Working through a nanobody interface on TnpB

The surface this nanobody covers is a short helical stretch and the loop after it, flanked by strand residues and a second loop nearer the target's C-terminus. The target is TnpB, an accessory protein of an IS66 family insertion sequence element from an uncultured Sutterella species, possibly represented by just one domain. Every structure here, like every gain, loss or tie, is an estimate from computation and has not been measured.

Target sequence: MKFPSGNRRITLVVSPVDLRSGYRSLSAIARAALDIDVESGKEIVVFISRRRTCCKVIWCDERGSATLIRGLHVGRFESFLARAEGPSTKHFTAADLEKFLDGDPIYVKRSGLLS

Starting nanobody: QVQLVESGGGLVQAGGSLRLSCAASGISISRAALGWYRQAPGKERELVAGISVDGSITYYADSVKGRFTISRDNAKNTVYLQMNSLKPEDTAVYYCAATVRGEDYTTYWGQGTQVTVSS

Backbone model:
């Protein structure tokens, strides 16, 4: 799925959240827990549901705030949860975000290149 | 090496209060966004409260608003969660987390402290 990322930094929140939360609540989570200011217009933040069948993408431009709500007909969004201890976020490139929004895997495992 | 150590958990009756503390070593929390998460049996870990790097923005889950207060003391390298008017549904393991921004975000987690609220 094509997404108007521009030159914004793209961050996935690894831990699932309650997606009944709207833009205001999700923006507050990003700011208070992750030090991400969506209102700057320089950030895109991705949140996923517990079952990984729905995600929300929040961002701002000069005209206002925006929220994309994306549900998959089949399959689930890629999981980055490994265990209770680990990174709380993952950085996406614009290409990563577009693959993710289609439910496609971002990384293809190759022998000798895993880190 | 970075450590976050929670304390102050325990058994308390409904309506009571507890204050959780999380002491950090190996990092300065002055550059970190800080959060308290909880996980009840059979549930996902959820963010309960967060406080921004400069302390200007706080977040509280709807279930704890008006009862819980997060605060930071950068001089003591410690984050707190004051929990008032406790309910049985607040029973969980509580974890503190410190998130430091860089090229990739790094989150450090504590081991957790049990809070049990009896009716």
């Amino acid at each position: 799925m094509k997404f108007p990322s521009g030159n914004r930094r793209i961050t996935l929140v690894v831990s699932p959240v309650d997606l009944r939360s709207g833009y205001r609540s999700l923006s507050a989570i990003a700011r208070a827990a992750l030090d991400i200011d969506v209102e700057s217009g320089k950030e895109i933040v991705v949140f996923i549901s517990r079952r990984r069948t729905c995600c929300k993408v929040i961002w701002c431009d000069e005209r206002g705030s925006a929220t994309l709500i994306r549900g998959l007909h089949v399959g689930r969004f890629e999981s980055f949860l490994a265990r209770a201890e680990g990174p709380s976020t993952k950085h996406f490139t614009a290409a990563d975000l577009e693959k993710f929004l289609d439910g496609d895997p971002i990384y293809v495992k190759r022998s000798g290149l895993l880190s | 090496q970075v450590q976050l150590v929670e304390s102050g958990g325990g058994l308390v009756q409904a309506g009571g209060s507890l204050r959780l503390s999380c002491a950090a070593s190996g990092i300065s929390i002055s550059r970190a966004a800080l959060g308290w998460y909880r996980q009840a049996p059979g549930k996902e870990r959820e963010l309960v409260a967060g406080i921004s790097v400069d302390g200007s923005i706080t977040y509280y889950a709807d279930s704890v608003k008006g009862r819980f207060t997060i605060s930071r003391d950068n001089a003591k390298n410690t984050v707190y969660l004051q929990m008032n008017s406790l309910k049985p549904e607040d029973t969980a393991v509580y974890y503190c987390a410190a998130t430091v921004r860089g090229e990739d975000y790094t989150t450090y987690w504590g081991q957790g402290t049990q809070v049990t609220v009896s009716s």

Residues are numbered sequentially along each chain, without an antibody numbering scheme. Substitutions are always in the binder, and each step is made on and compared with the incumbent, the best design so far.

1. Binder A33 in CDR1 rests against target A33, L34 and D35, while I51 in CDR2 shares a backbone hydrogen bond with target A32. What do A33→H and I51→Y do together? The pair is strongly disfavored by the calculation, and no reliable binding pose emerges. Two new rings may be too bulky where the chains approach so closely, though either could be responsible.

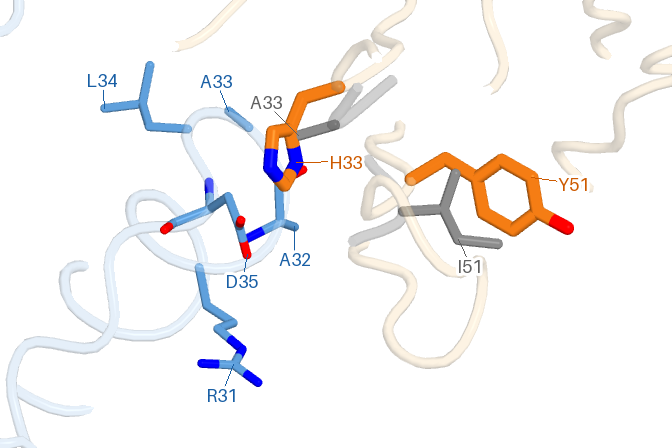
A33→H and I51→Y near target R31 to D35, with old side chains in gray, new ones in orange and target residues in blue. Throughout, dashed lines are the polar contacts of just the one model drawn; the description keeps to bonds found in a majority of the models.

2. Binder L34 in CDR1 only grazes target A32. How does L34→G fare? It is computed to be about neutral, so the incumbent stays. Glycine keeps the faint contact, although binder L47 loses its packing on target I29. The leucine side chain probably contributes little to the interface directly.

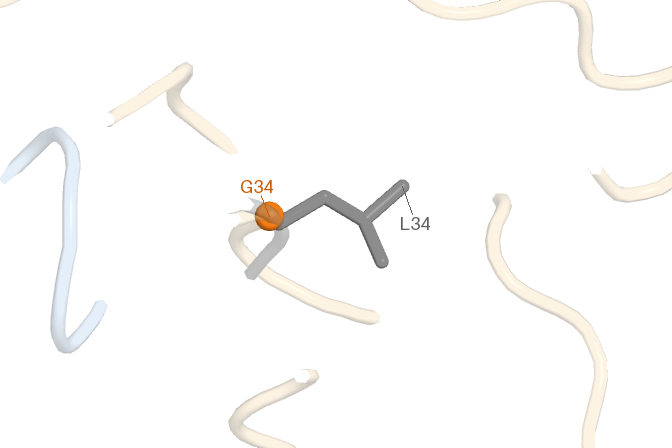
L34→G, with no target residue close enough to be drawn.

3. Binder G50 in CDR2 brushes target A32, and T107 in CDR3 packs against and hydrogen-bonds to target S88. What follows from G50→M with T107→Q? They are expected to reduce affinity sharply, and the complex can no longer be modelled with confidence. Both add length, and methionine may find no room beside the target helix, but the effects cannot be separated.

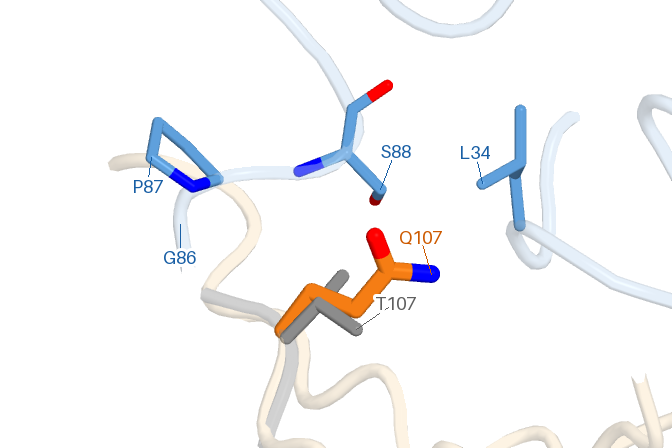
T107→Q, overlaid on the incumbent's pose, with target L34, G86, P87 and S88.

4. Binder S52 in CDR2 lightly touches target R31 and A32, and the backbone of E103 in CDR3 hydrogen-bonds to target R9. How do S52→G and E103→Q compare? The combination is computed to be unfavorable. Q103 keeps that bond, G52 gains a backbone hydrogen bond with target A32, and binder I57 now packs there too, while binder L47 loses target I29. The contacts give no clear explanation, though a looser CDR2 or the loss of negative charge near R9 could contribute.

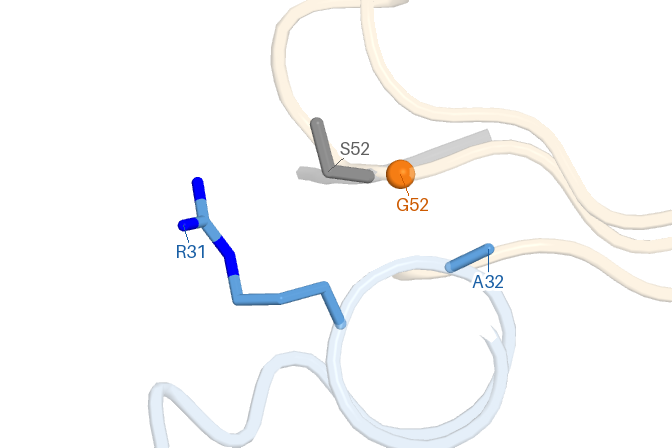
S52→G beside target R31 and A32.

5. Binder Y59 in CDR2 leans on target I29, while R101 in CDR3 hydrogen-bonds to the backbone of target D35 and forms a salt bridge with target E43. What is the effect of Y59→N and R101→V? The calculation disfavors them heavily and finds no dependable pose. Asparagine offers little nonpolar surface and valine cannot make a salt bridge, so either substitution might remove an anchor.

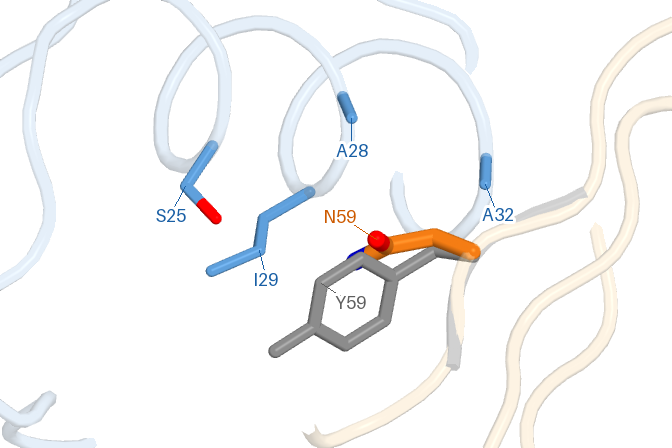
Y59→N, overlaid on the incumbent's pose, with target S25, A28, I29 and A32.

6. Given binder S52's faint contact with target R31 and A32, and Y59's packing on target I29, what do S52→E and Y59→L bring? A large drop in affinity is expected, with the binder's placement left uncertain. Glutamate could in principle pair with R31, but it may be too large for this site. Leucine, though hydrophobic, may not replace the ring's broad face.

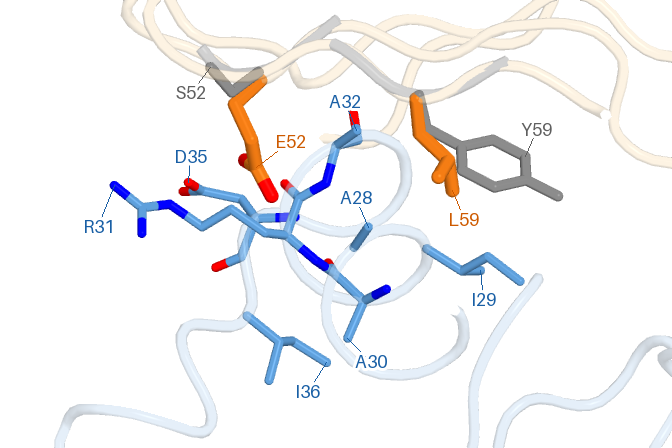
S52→E and Y59→L, overlaid on the incumbent's pose, with target A28 to A32, D35 and I36.

7. Binder Y105 in CDR3 lies against target R9 and I36. What happens with Y105→E? This substitution is favored by the calculation and joins the incumbent. Glutamate forms a salt bridge with target R9, hydrogen-bonds to target T89 and H91, and packs on T89, while binder R101 picks up target I36. With several polar partners within reach, a flexible charged side chain probably suits the site better than a ring.

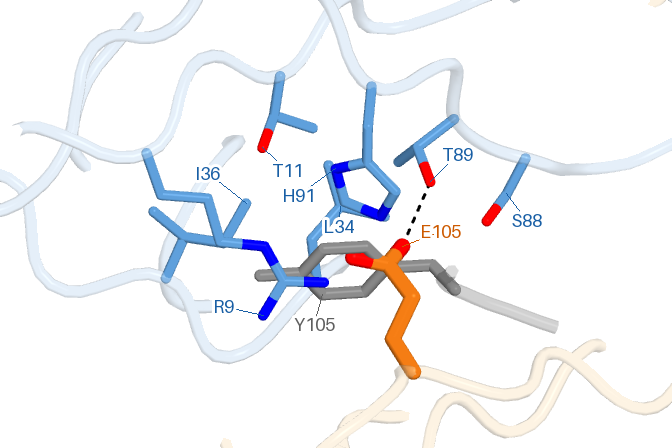
Y105→E among target R9, I36, T89 and H91.

8. Binder T58 in CDR2 skims target A28 and A32. Binder R101 now packs on target D35 and I36 and pairs with E43, close to the like charge of target R9. Where do T58→I and R101→I lead? They are computed to be highly unfavorable, yielding no trustworthy pose. Isoleucine at 101 would remove any repulsion from R9, but it also forfeits the salt bridge, plausibly the greater cost. The share due to T58→I is unknown.

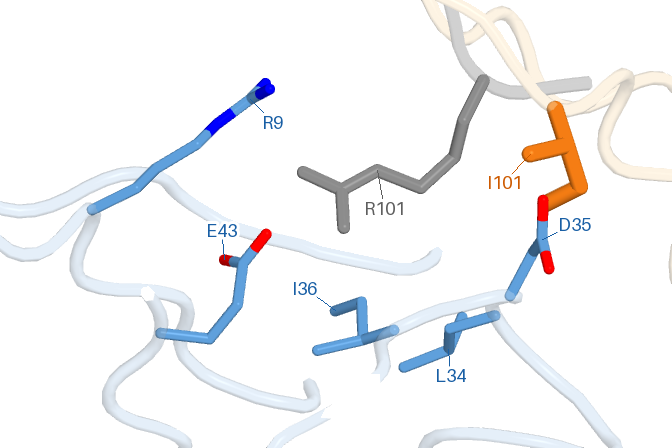
R101→I, overlaid on the incumbent's pose, with target R9, D35, I36 and E43.

9. Binder G50 has only slight contact with target A32, as does G102 in CDR3 with target R9. What results from G50→L and G102→D? The pair is strongly disfavored by the calculation, with no convincing complex. Any attraction between aspartate and R9 is evidently not enough. Either glycine may be needed for its small size or its backbone freedom.

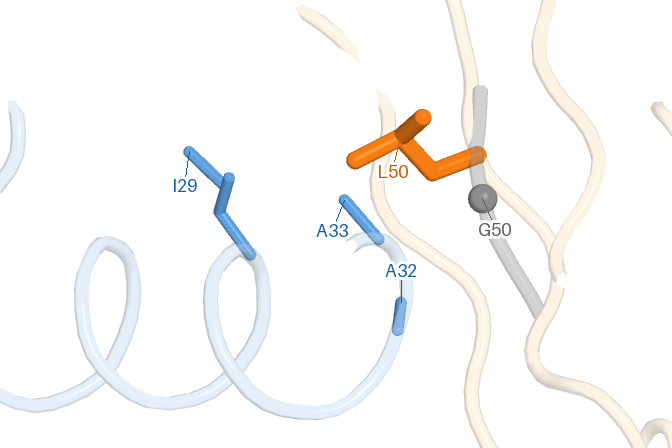
G50→L beside target I29, A32 and A33.

10. Binder D54 in CDR2 just reaches target R31, and R101 contacts target D35, I36 and E43. How do D54→E and R101→P fare? They are expected to reduce affinity greatly, and the pose is unresolved. The first substitution keeps its charge and is chemically mild. Proline is the likelier culprit, since it removes the salt bridge and constrains the CDR3 backbone, but it is not tested alone.

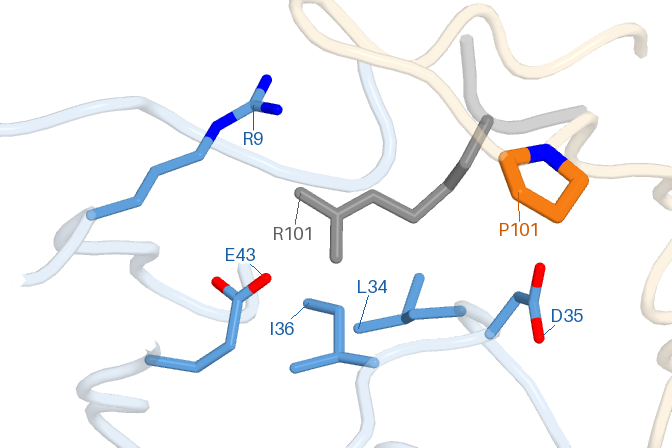
R101→P, overlaid on the incumbent's pose, with target R9, D35, I36 and E43.

11. Binder I51 makes its backbone hydrogen bond with target A32, and T58 grazes target A28 and A32. What about I51→Q with T58→S? The calculation disfavors the combination. The hydrogen bond disappears, leaving Q51 in marginal contact, and S58 has no steady partner. Binder A33 also loses target L34, and binder W109 loses target S88. The original side chains may help hold CDR2 in shape, since even a backbone bond depends on the packing around it.

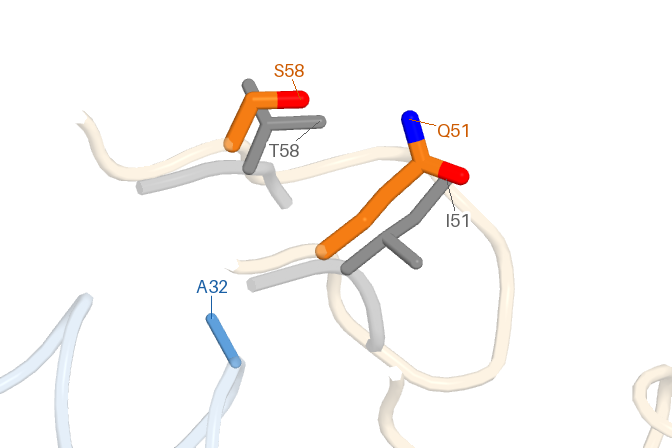
I51→Q and T58→S near target A32.

12. With binder G50 brushing target A32 and G102 brushing target R9, what do G50→P and G102→K do? The result is computed to be very unfavorable and has no credible pose. Proline adds bulk and restricts the backbone, while lysine may bring positive charge near R9. Both charges have now been tried at 102, but always with a substitution at 50, so they say little about that site.

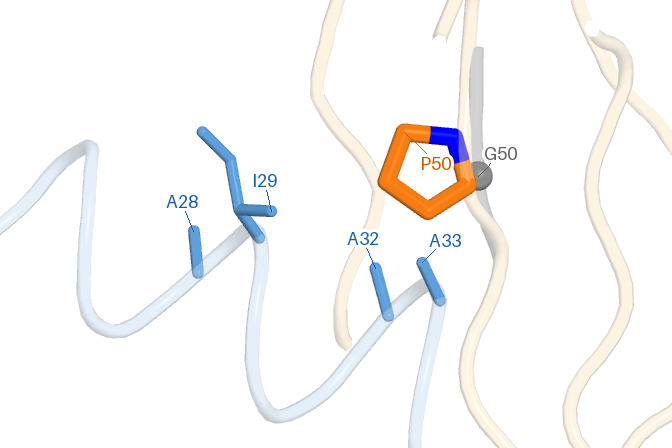
G50→P, overlaid on the incumbent's pose, with target A28, I29, A32 and A33.

13. Binder G50 sits by target A32, and R101 pairs with target E43 while packing on D35 and I36. What comes of G50→N and R101→N? Affinity is expected to fall steeply, and no pose is well supported. Each position has now done badly with polar, hydrophobic and proline replacements. That suggests a need for minimal size at 50 and a long positive side chain at 101, although every such test includes a second substitution.

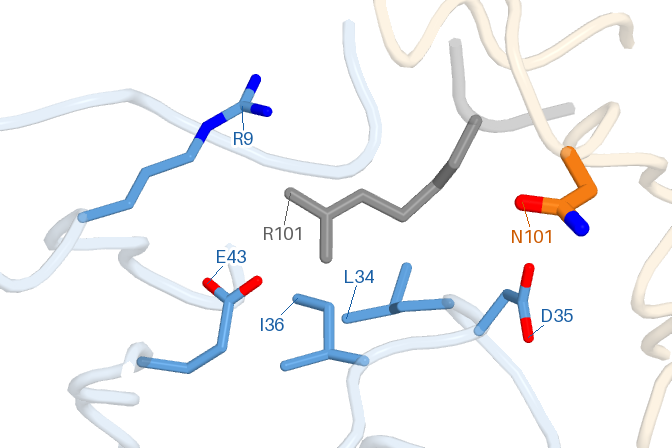
R101→N, overlaid on the incumbent's pose, with target R9, D35, I36 and E43.

14. Binder S52 makes light contact with target R31 and A32. What is the effect of S52→T? It is heavily disfavored by the calculation, which cannot place the binder reliably. Here one added methyl group is responsible, perhaps by crowding the helix or distorting CDR2. A tight site would also fit the glutamate result in step 6, and the pose retained with glycine in step 4.

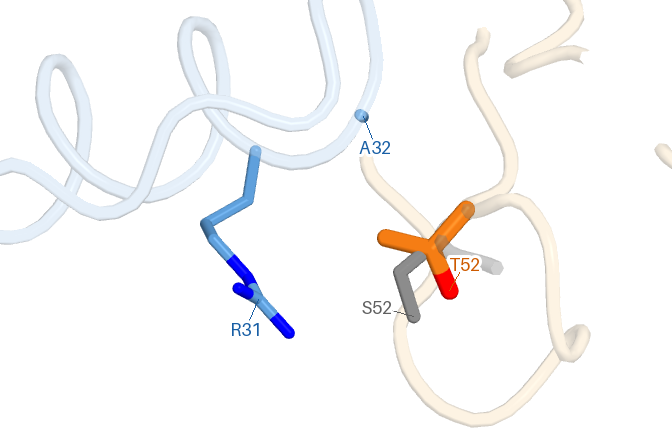
S52→T beside target R31 and A32.

15. Binder Y59 packs on target I29, while E105 pairs with target R9 and hydrogen-bonds to T89 and H91. How do Y59→W and E105→R compare? Together they are expected to enhance affinity, and both are carried forward. Tryptophan covers target A28 as well as I29 and hydrogen-bonds to S25. R105, though near the positive target R9, packs on I36 and takes over the salt bridge with E43. Binder R101 leaves those three residues and pairs with target D35. Broader helix coverage and a partner for each acid may explain the gain, but neither substitution can claim it alone.

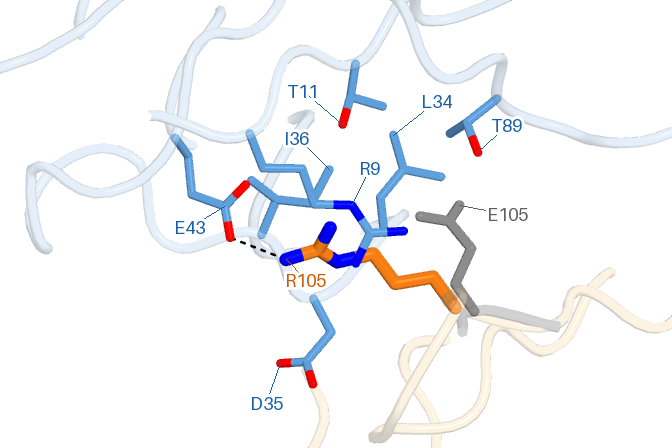
E105→R among target R9, D35, I36, E43 and T89.

16. Binder I57 in CDR2 packs on target A28 and R31, and T107 packs against and hydrogen-bonds to target S88. What follows from I57→T and T107→G? The pair is computed to be highly favorable and becomes the incumbent. T57 keeps both contacts, whereas G107 only skims target E85, G86 and P87, and binder W109 loses S88. Elsewhere, binder R45 gains packing on target L81, and the backbones of binder E103 and D104 hydrogen-bond to target R9. Glycine may let CDR3 settle differently, though threonine's contribution cannot be separated.

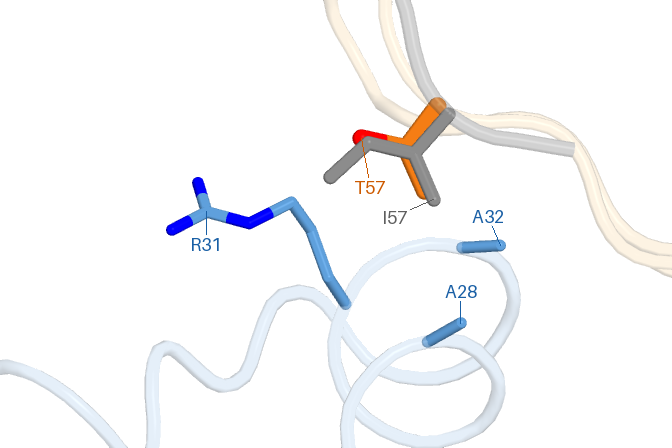
I57→T beside target A28, R31 and A32.

The best design overall is that of step 16, which carries I57→T, Y59→W, Y105→R and T107→G. It is strongly favored over the start by the calculation, and its interface is predicted with confidence.

Final nanobody: QVQLVESGGGLVQAGGSLRLSCAASGISISRAALGWYRQAPGKERELVAGISVDGSTTWYADSVKGRFTISRDNAKNTVYLQMNSLKPEDTAVYYCAATVRGEDRTGYWGQGTQVTVSS

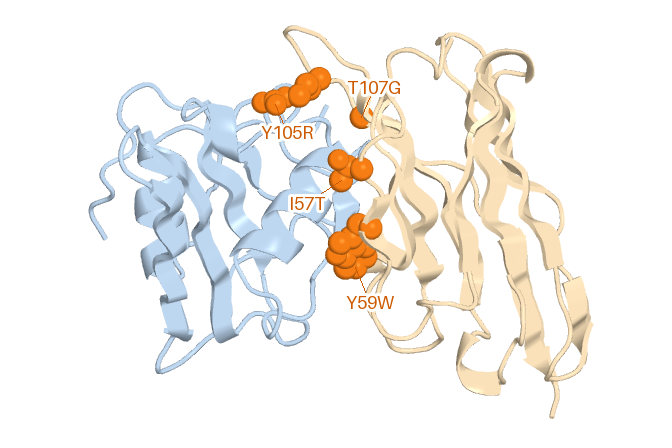
The whole final complex, with the target in pale blue, the binder in pale orange and side chains that differ from the start as orange spheres.

The predictions favor a close fit over the target helix. Binder L47 and a large aromatic at 59 cover target I29, T57 meets target A28 and R31, and I51 holds a backbone bond to target A32. Binder A33, V53 and T99 fit against target residues 33 to 35. Small residues are preferred at binder 33, 50 and 52, with the firmest evidence for serine at 52.

In CDR3, the predictions favor arginine at 101 and a long charged side chain at 105. In the best design these pair with target D35 and E43, while the backbone at 103 and 104 engages target R9. Glycine at 107, together with threonine at 57, accompanies the largest computed gain. Unvaried framework residues complete the modelled interface: binder W109 lies along target A84 to P87, E46 pairs with target R50, and Y37, E44 and R45 cover target S15, P16 and L81.

The substitutions to avoid, by these predictions and mostly on evidence from pairs, are those that add bulk at binder 33, 50 or 52, replace I51, or remove the ring at 59 or the charge at 101.